A nanobody against Helicobacter pylori ribonuclease 3

The target is the RNase III domain of Helicobacter pylori ribonuclease 3: YTTLEKALGYSFKDKRLLEQALTHKSCKLALNNERLEFLGDAVLGLVIGELLYHKFYQYDEGKLSKLRAAIVSAHGFTKLAKAIALQDYLRVSSSEEISKGREKPSILSSAFEALMAGVYLEAG

The starting binder is a nanobody (VHH): QVQLQESGGGLVQAGGSLRLSCTTSGRIANRWNMSWFRQAPGEEREFVGAINLGDDSTYYADSVKGRFTISRDNAKNTFYLQMNSLKTEDTAVYYCAAGIPFLIGLEEFYAYWGQGTQVTVSS

In silico complex, binder last:
């Protein structure tokens, strides 16, 4: 996980939380990333909103909302996930592997949200 | 809006040291990173290192690890890049930036940027 954590700019203290964030529900394990995804959606909305508020000081609310919607989306998160090669670290079932689950936008975007939730839970 | 201003750039011989400063005009959000980037002529801007304002953890690009150190002085609203054992390939314009704590190498996640300071390392 060292390469992923360097790209992320965060080193997990509890690697089990990192592993949970990377675990798709298809694995049928006691812990998977679904609850982290739920939290991560809220975290990313806030963090990206904060970034845009400061970065685009001159934009009105309507422009900020449109820009946030483009980033805080399955497509936007999939692009960010690929930028850090997140697909290489995902845990999926053998049937999801056969159907190229590591490359599916829905699986990638969910894992990205879960990963950000993991960072948030540890770093606060 | 926050303004960042770099200083301390200059000409230095290989093997030498230089300290860059970045002064902020206002408060940067807790948990954000203060980062250094650099750009050599004809190259893309690259990440050098970061300090997290929430816990003071530091991160460095592999090319500078062990040679460069980032620190801060909250009383002076100033962040430092101490550069030791300089090499000619460290020649670049150095920028300080402030951004959200995720994906520290992605320039689009930095809201505030300085104007840059030139560092030239001669052989």
């Amino acid at each position: 996980y060292t390469t992923l954590e360097k790209a992320l700019g965060y080193s997990f203290k509890d690697k089990r939380l990192l592993e949970q964030a990377l675990t798709h529900k298809s694995c049928k394990l006691a812990l998977n990333n679904e609850r982290l995804e739920f939290l991560g959606d809220a975290v990313l909305g806030l963090v990206i909103g904060e970034l845009l508020y400061h970065k685009f000081y001159q934009y009105d609310e309507g422009k900020l909302s449109k820009l946030r919607a483009a980033i805080v989306s399955a497509h936007g998160f999939t692009k960010l996930a690929k930028a850090i090669a997140l697909q290489d670290y995902l845990r999926v079932s053998s049937s999801e592997e056969i159907s190229k689950g590591r490359e599916k936008p829905s699986i990638l975007s969910s894992a990205f949200e879960a990963l950000m939730a993991g960072v948030y839970l540890e770093a606060g | 809006q926050v303004q960042l201003q770099e200083s301390g750039g200059g000409l230095v011989q290989a093997g030498g040291s230089l300290r860059l400063s970045c002064t902020t005009s206002g408060r940067i959000a807790n948990r954000w990173n203060m980062s250094w980037f650099r750009q050599a002529p004809g190259e893309e801007r690259e990440f050098v290192g970061a300090i997290n304002l929430g816990d003071d953890s530091t991160y460095y690009a592999d090319s500078v690890k062990g040679r460069f150190t980032i620190s801060r002085d909250n009383a002076k609203n100033t962040f430092y890049l101490q550069m030791n054992s300089l090499k000619t390939e460290d020649t670049a314009v150095y920028y300080c930036a402030a951004g959200i704590p995720f994906l520290i190498g992605l320039e689009e996640f930095y809201a505030y940027w300085g104007q840059g300071t030139q560092v030239t390392v001669s052989s």

Residues are numbered sequentially along each chain, not by an antibody scheme. All structures here are computed, and each verdict on binding is a prediction from the modelled interface, not a measurement.

The nanobody lays CDR3 across a hydrophobic patch on the target's helices. Its Ile100, Phe102, Leu103 and Phe109 cover target Val47, Leu51, Leu80, Ile84, Phe112, Met116 and Val119, and Leu103 also makes a backbone hydrogen bond with target Leu8. At one edge, binder Trp32 and Tyr112 hydrogen-bond to target Glu50 and His54, respectively. At another, binder Tyr59 and Ile104 rest against the target's Gly9 loop, and framework Asp62 forms a salt bridge with target Lys6. This design is the first running best.

Mutant 1. Problem: What follows from changing binder Trp32 to Tyr, Ile104 to Thr, Glu107 to Pro and Phe109 to Leu? Solution: Predicted binding is greatly reduced, and the starting design stays. The mutant cannot be placed reliably, so its contacts are unknown. Smaller side chains at 32 and 109 may cover less of target Glu50, His54, Leu51 and Leu80, but no one substitution can be blamed.

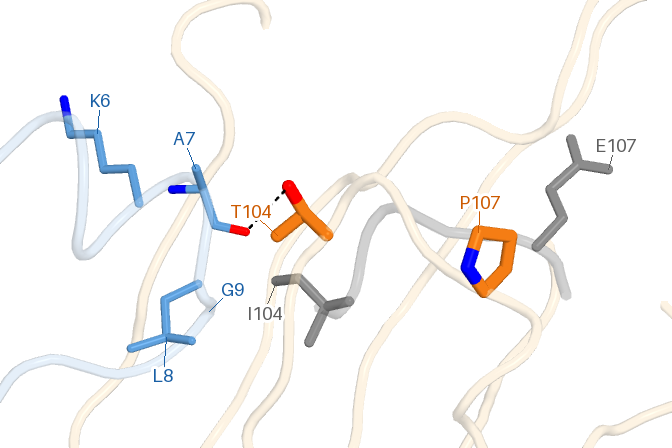
Ile104 to Thr and Glu107 to Pro are shown near target Lys6 through Gly9, with old side chains gray, new ones orange and target residues blue. Here and below, any dashes link polar atoms that lie close in one sampled model; the text goes by what most predictions agree on, which may be fewer bonds.

Mutant 2. Problem: How does the binder fare with Gly54 to Arg and Ile104 to Pro? Solution: It is predicted to bind more tightly and becomes the running best. In CDR2, Arg54 just reaches target Ala123, where glycine had no lasting contact. Pro104 lies against target Gly9 as isoleucine did. Binder Phe109 gains target Ile48, while binder Glu108 loses its backbone hydrogen bond to target Lys55. Proline may stiffen CDR3 in a useful shape, though either substitution could supply the gain.

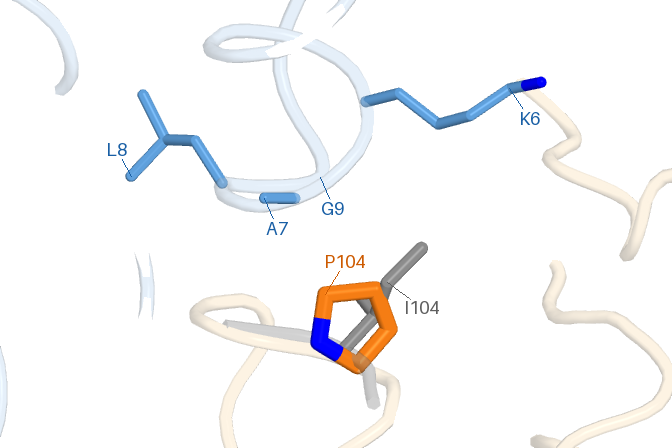
Ile104 to Pro is shown beside target Lys6, Ala7, Leu8 and Gly9.

Mutant 3. Problem: What happens with Ile100 to Val, Leu103 to Phe, Tyr110 to Leu and Ala111 to Tyr, all in CDR3? Solution: This is a far poorer predicted binder, and it is set aside. No dependable arrangement of the complex emerges. In the running best, Leu103 fits against target Leu80 and Ile84, and Ala111 against target His54 and Lys55. Aromatic rings might crowd either site, but that is conjecture.

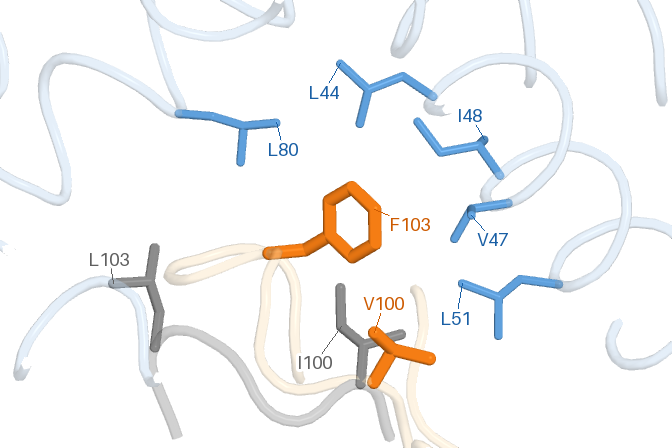
Leu103 to Phe and Ile100 to Val are shown near target Val47, Leu51 and Leu80, with the old binder overlaid on the new pose.

Mutant 4. Problem: What is the effect of binder Pro104 to Ile with Phe109 to Leu? Solution: The pair is predicted to be deleterious and is not kept. Ile104 adds a backbone hydrogen bond with target Ala7, but binder Tyr59 loses its bond to target Gly9. Leu109 retains target Leu51 without reaching Ile48 or Leu80. Either the loss of proline's rigidity or the thinner packing could be responsible.

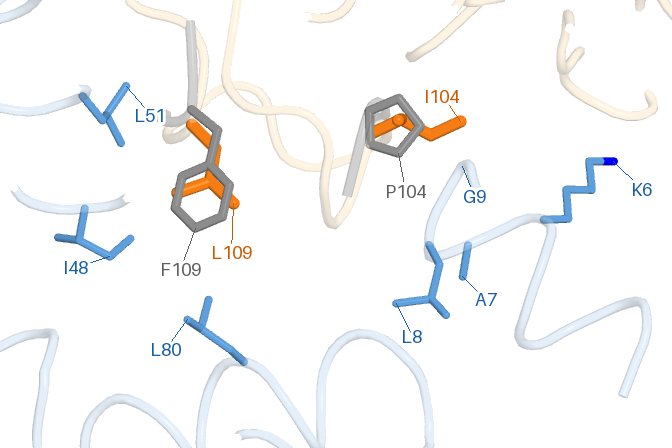
Pro104 to Ile and Phe109 to Leu appear with target Lys6 through Gly9, Ile48, Leu51 and Leu80.

Mutant 5. Problem: How do binder Phe102 to Tyr and Pro104 to Gln affect the complex? Solution: The mutant is predicted to bind much more weakly, so mutant 2 remains the running best. Tyr102 hydrogen-bonds to the backbone of target Gly124 but leaves target Met116. Gln104 bonds to the target backbone at Leu8 and Gly9, while binder Tyr59 loses its hold on Gly9 and binder Asp62 loses its salt bridge. The new polar groups may gain their partners by displacing better contacts.

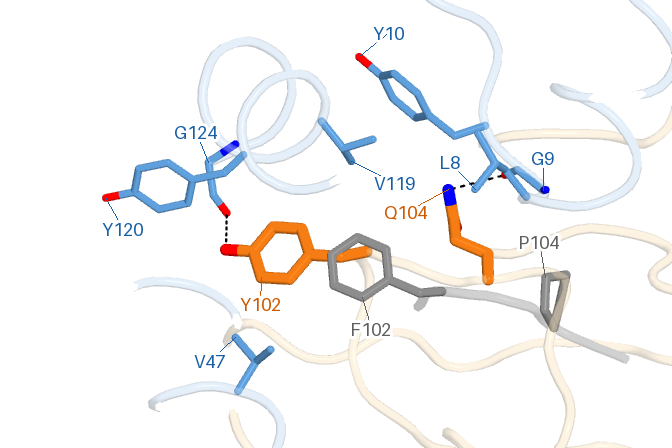
Phe102 to Tyr and Pro104 to Gln appear with target Leu8, Gly9, Val47, Val119 and Gly124.

Mutant 6. Problem: What does binder Phe109 to Met do alone? Solution: Predicted binding is slightly improved, making this the running best. The ring rested on target Ile48, Leu51 and Leu80, whereas methionine only grazes the last two. Meanwhile, binder Leu106 gains target Ala83. A flexible side chain may let the neighboring loop settle, offsetting the lost packing.

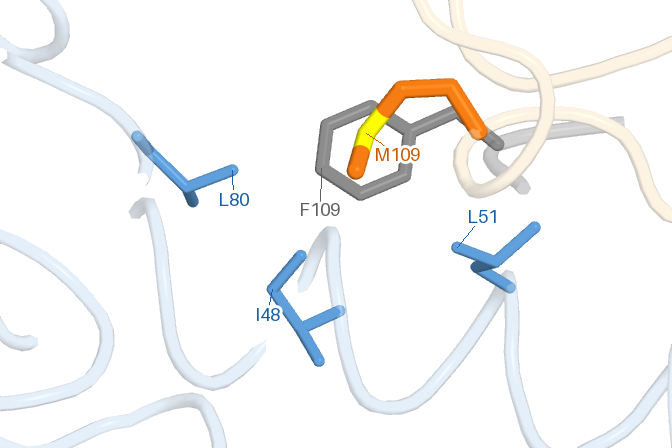
Phe109 to Met is shown with target Ile48, Leu51 and Leu80.

Mutant 7. Problem: What comes of binder Ala29 to Pro, Asp55 to Leu, Ile100 to Val and Met109 to Leu? Solution: This is a slightly better predicted binder, and all four substitutions carry forward. Pro29 in CDR1 meets target His54, and Leu55 in CDR2 meets target Tyr10, where their predecessors had no stable partners. Val100 keeps target Val47 and Leu51, and Leu109 only brushes Leu51. New nonpolar contacts with rings at the rim could explain the gain, although the effects are not separated.

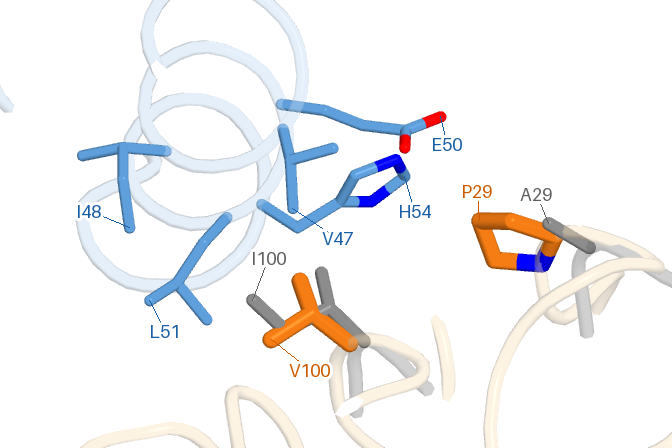
Ile100 to Val and Ala29 to Pro appear with target Val47, Ile48, Glu50, Leu51 and His54.

Mutant 8. Problem: How does the binder respond to Pro29 to Ala, Val100 to Ile, Gly105 to Glu and Leu109 to Phe? Solution: Predicted binding is essentially unchanged, and mutant 7 stays. Ala29 gives up target His54, while Phe109 recovers packing against target Ile48, Leu51 and Leu80. Ile100 covers the same residues as valine, Glu105 finds no steady partner, and binder Leu106 leaves target Ala83. The gains and losses may cancel.

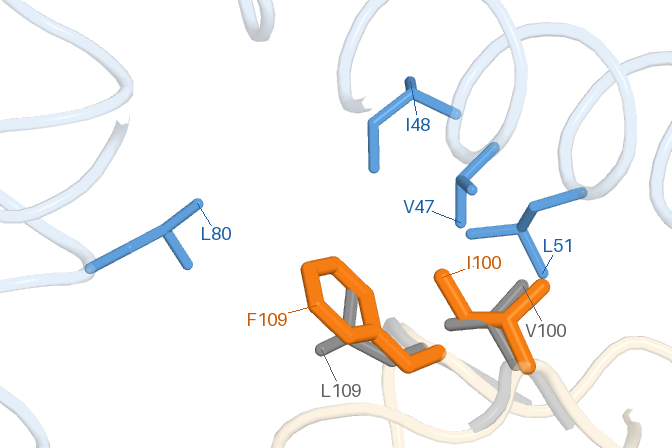
Val100 to Ile and Leu109 to Phe appear with target Val47, Ile48, Leu51 and Leu80.

Mutant 9. Problem: What does binder Pro104 to His do alone? Solution: The mutant is predicted to bind more weakly and is dropped. Histidine still touches target Gly9 and adds a hydrogen bond to the backbone of target Lys6. However, target Tyr10 loses its packing with binder Leu55 and its backbone bond with binder Tyr59, and the salt bridge from binder Arg31 to target Glu50 disappears. This suggests that proline helps by keeping other contacts aligned.

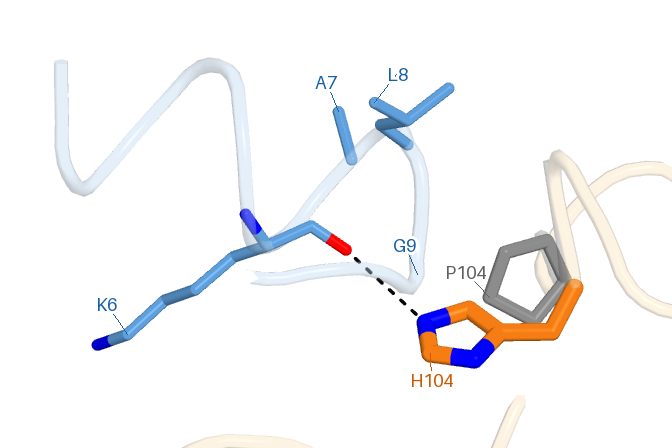
Pro104 to His is shown beside target Lys6 through Gly9.

Mutant 10. Problem: What is the effect of Arg31 to His in CDR1? Solution: The substitution is predicted to be neutral and is not adopted. A hydrogen bond to target Glu50 replaces the salt bridge, and binder Leu103 gains packing against target Leu8. A polar partner for this glutamate seems to serve about as well as a fully charged one.

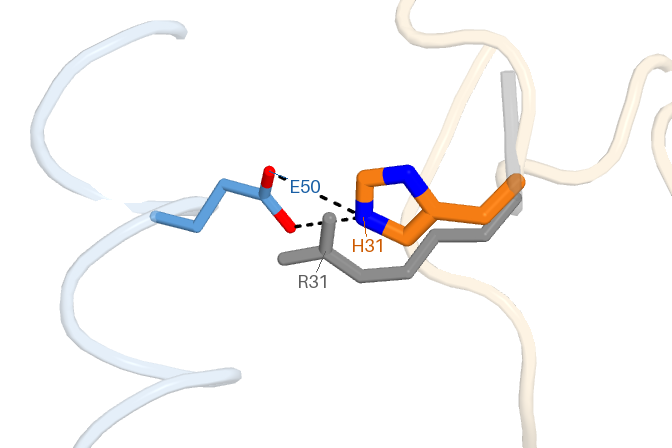
Arg31 to His is shown with target Glu50.

Mutant 11. Problem: What follows from binder Asn33 to Tyr with Pro104 to Thr? Solution: Predicted binding is sharply reduced, leaving the running best in place. Tyr33 reaches target Gly9 and bonds to its backbone, where asparagine had no regular contact. Thr104 trades packing on that glycine for bonds to the target backbone at Lys6 and Ala7. Binder Tyr59 loses its bond to target Tyr10, and binder Leu106 leaves target Ala83. Rearranging this edge appears to cost more than the new bonds repay.

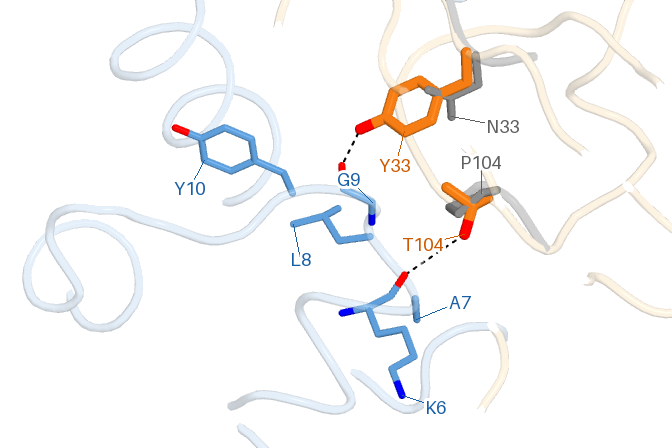
Pro104 to Thr and Asn33 to Tyr appear with target Lys6 through Tyr10.

Mutant 12. Problem: How does the binder fare with Pro29 to Val? Solution: Predicted binding is about the same, so proline stays. Valine keeps the contact with target His54 and also touches target Glu50. This rim position seems to accept either small nonpolar side chain.

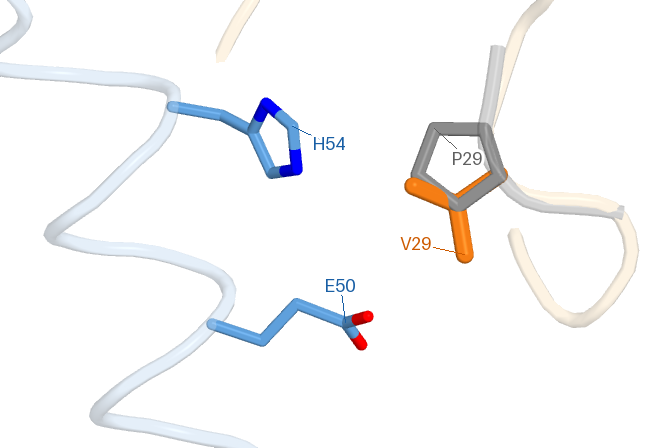
Pro29 to Val is shown with target Glu50 and His54.

Mutant 13. Problem: What happens with binder Pro29 to Leu, Trp32 to Tyr, Leu103 to Ala and Pro104 to Val? Solution: The combination is predicted to be strongly deleterious and is discarded. Its placement is too uncertain to read contacts from. Alanine is probably too short to replace leucine against target Leu80, Ile84 and Phe112, and tyrosine may not reproduce tryptophan's fit at target Glu50, Leu51 and His54. Losing Pro104 could also contribute.

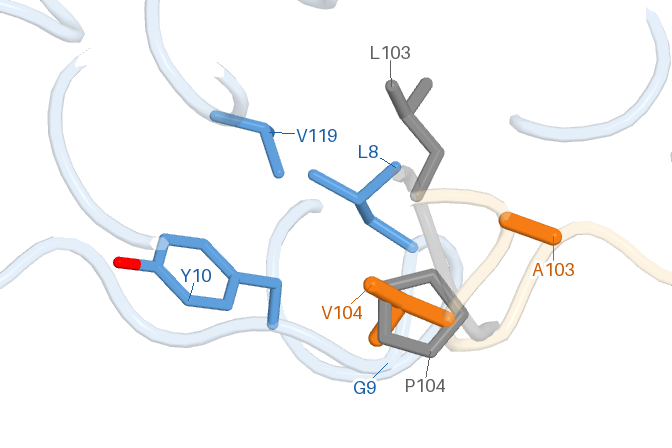
Pro104 to Val and Leu103 to Ala are shown near target Leu8, Gly9, Tyr10 and Val119, with the old binder overlaid on the new pose.

Mutant 14. Problem: What comes of binder Arg54 to His, Leu55 to Tyr, Val100 to Met and Leu103 to Trp? Solution: This is a much poorer predicted binder, and it is not kept. His54 loses the hydrogen bonds that arginine makes in the running best to the backbone of target Ala123 and Gly124, and Tyr55 moves there from target Tyr10. Met100 adds target Ile48. Trp103 keeps leucine's hydrophobic partners but bonds to the backbone of target Ala7 instead of Leu8. Binder Trp32 and Tyr59 lose their bonds to target Glu50 and Gly9, suggesting that added bulk shifts the binder at both edges.

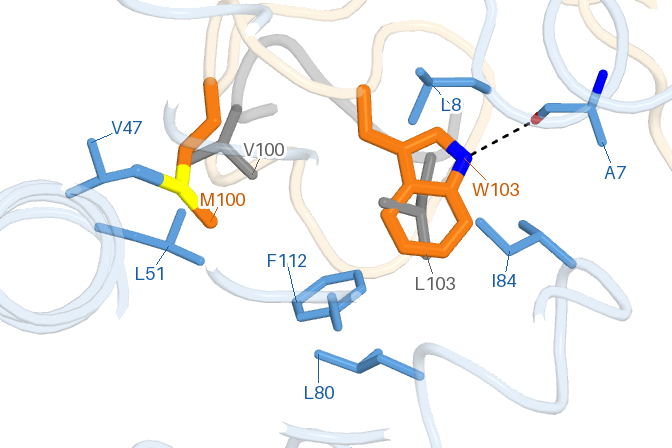
Leu103 to Trp and Val100 to Met appear with target Ala7, Leu8, Val47, Leu51, Leu80, Ile84 and Phe112.

The overall best is mutant 7, which is predicted to bind far more tightly than the start. It carries Ala29 to Pro, Gly54 to Arg, Asp55 to Leu, Ile100 to Val, Ile104 to Pro and Phe109 to Leu.

Its sequence is: QVQLQESGGGLVQAGGSLRLSCTTSGRIPNRWNMSWFRQAPGEEREFVGAINLRLDSTYYADSVKGRFTISRDNAKNTFYLQMNSLKTEDTAVYYCAAGVPFLPGLEELYAYWGQGTQVTVSS

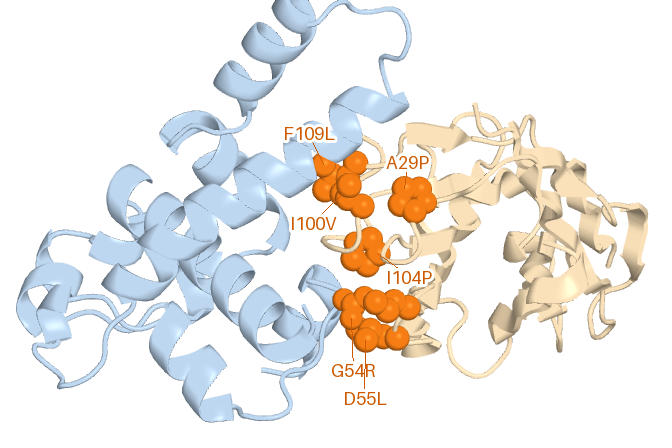
The whole final complex is shown with the target pale blue, the binder pale orange and side chains that differ from the start as orange spheres.

For this target, the predictions favor a hydrophobic CDR3 over the helical patch: valine or isoleucine at binder position 100, phenylalanine at 102 and leucine at 103, followed by proline at 104 beside target Gly9. Binder position 109 accommodates several nonpolar side chains and need not pack extensively.

Around this core, the favored designs keep binder Trp32 and Tyr112 at target Glu50 and His54, binder Tyr59 on the Gly9 loop, and binder Asp62 paired with target Lys6. The binder's Arg54 and Leu55 extend the rim, though neither is tested alone. A small nonpolar residue suits position 29, and arginine or histidine suits 31.

The predictions argue against trading Pro104 for extra hydrogen bonds, especially when Tyr59 is disturbed. They also caution against resizing Leu103 or putting tyrosine at 32 or 102, although that evidence comes only from combined substitutions.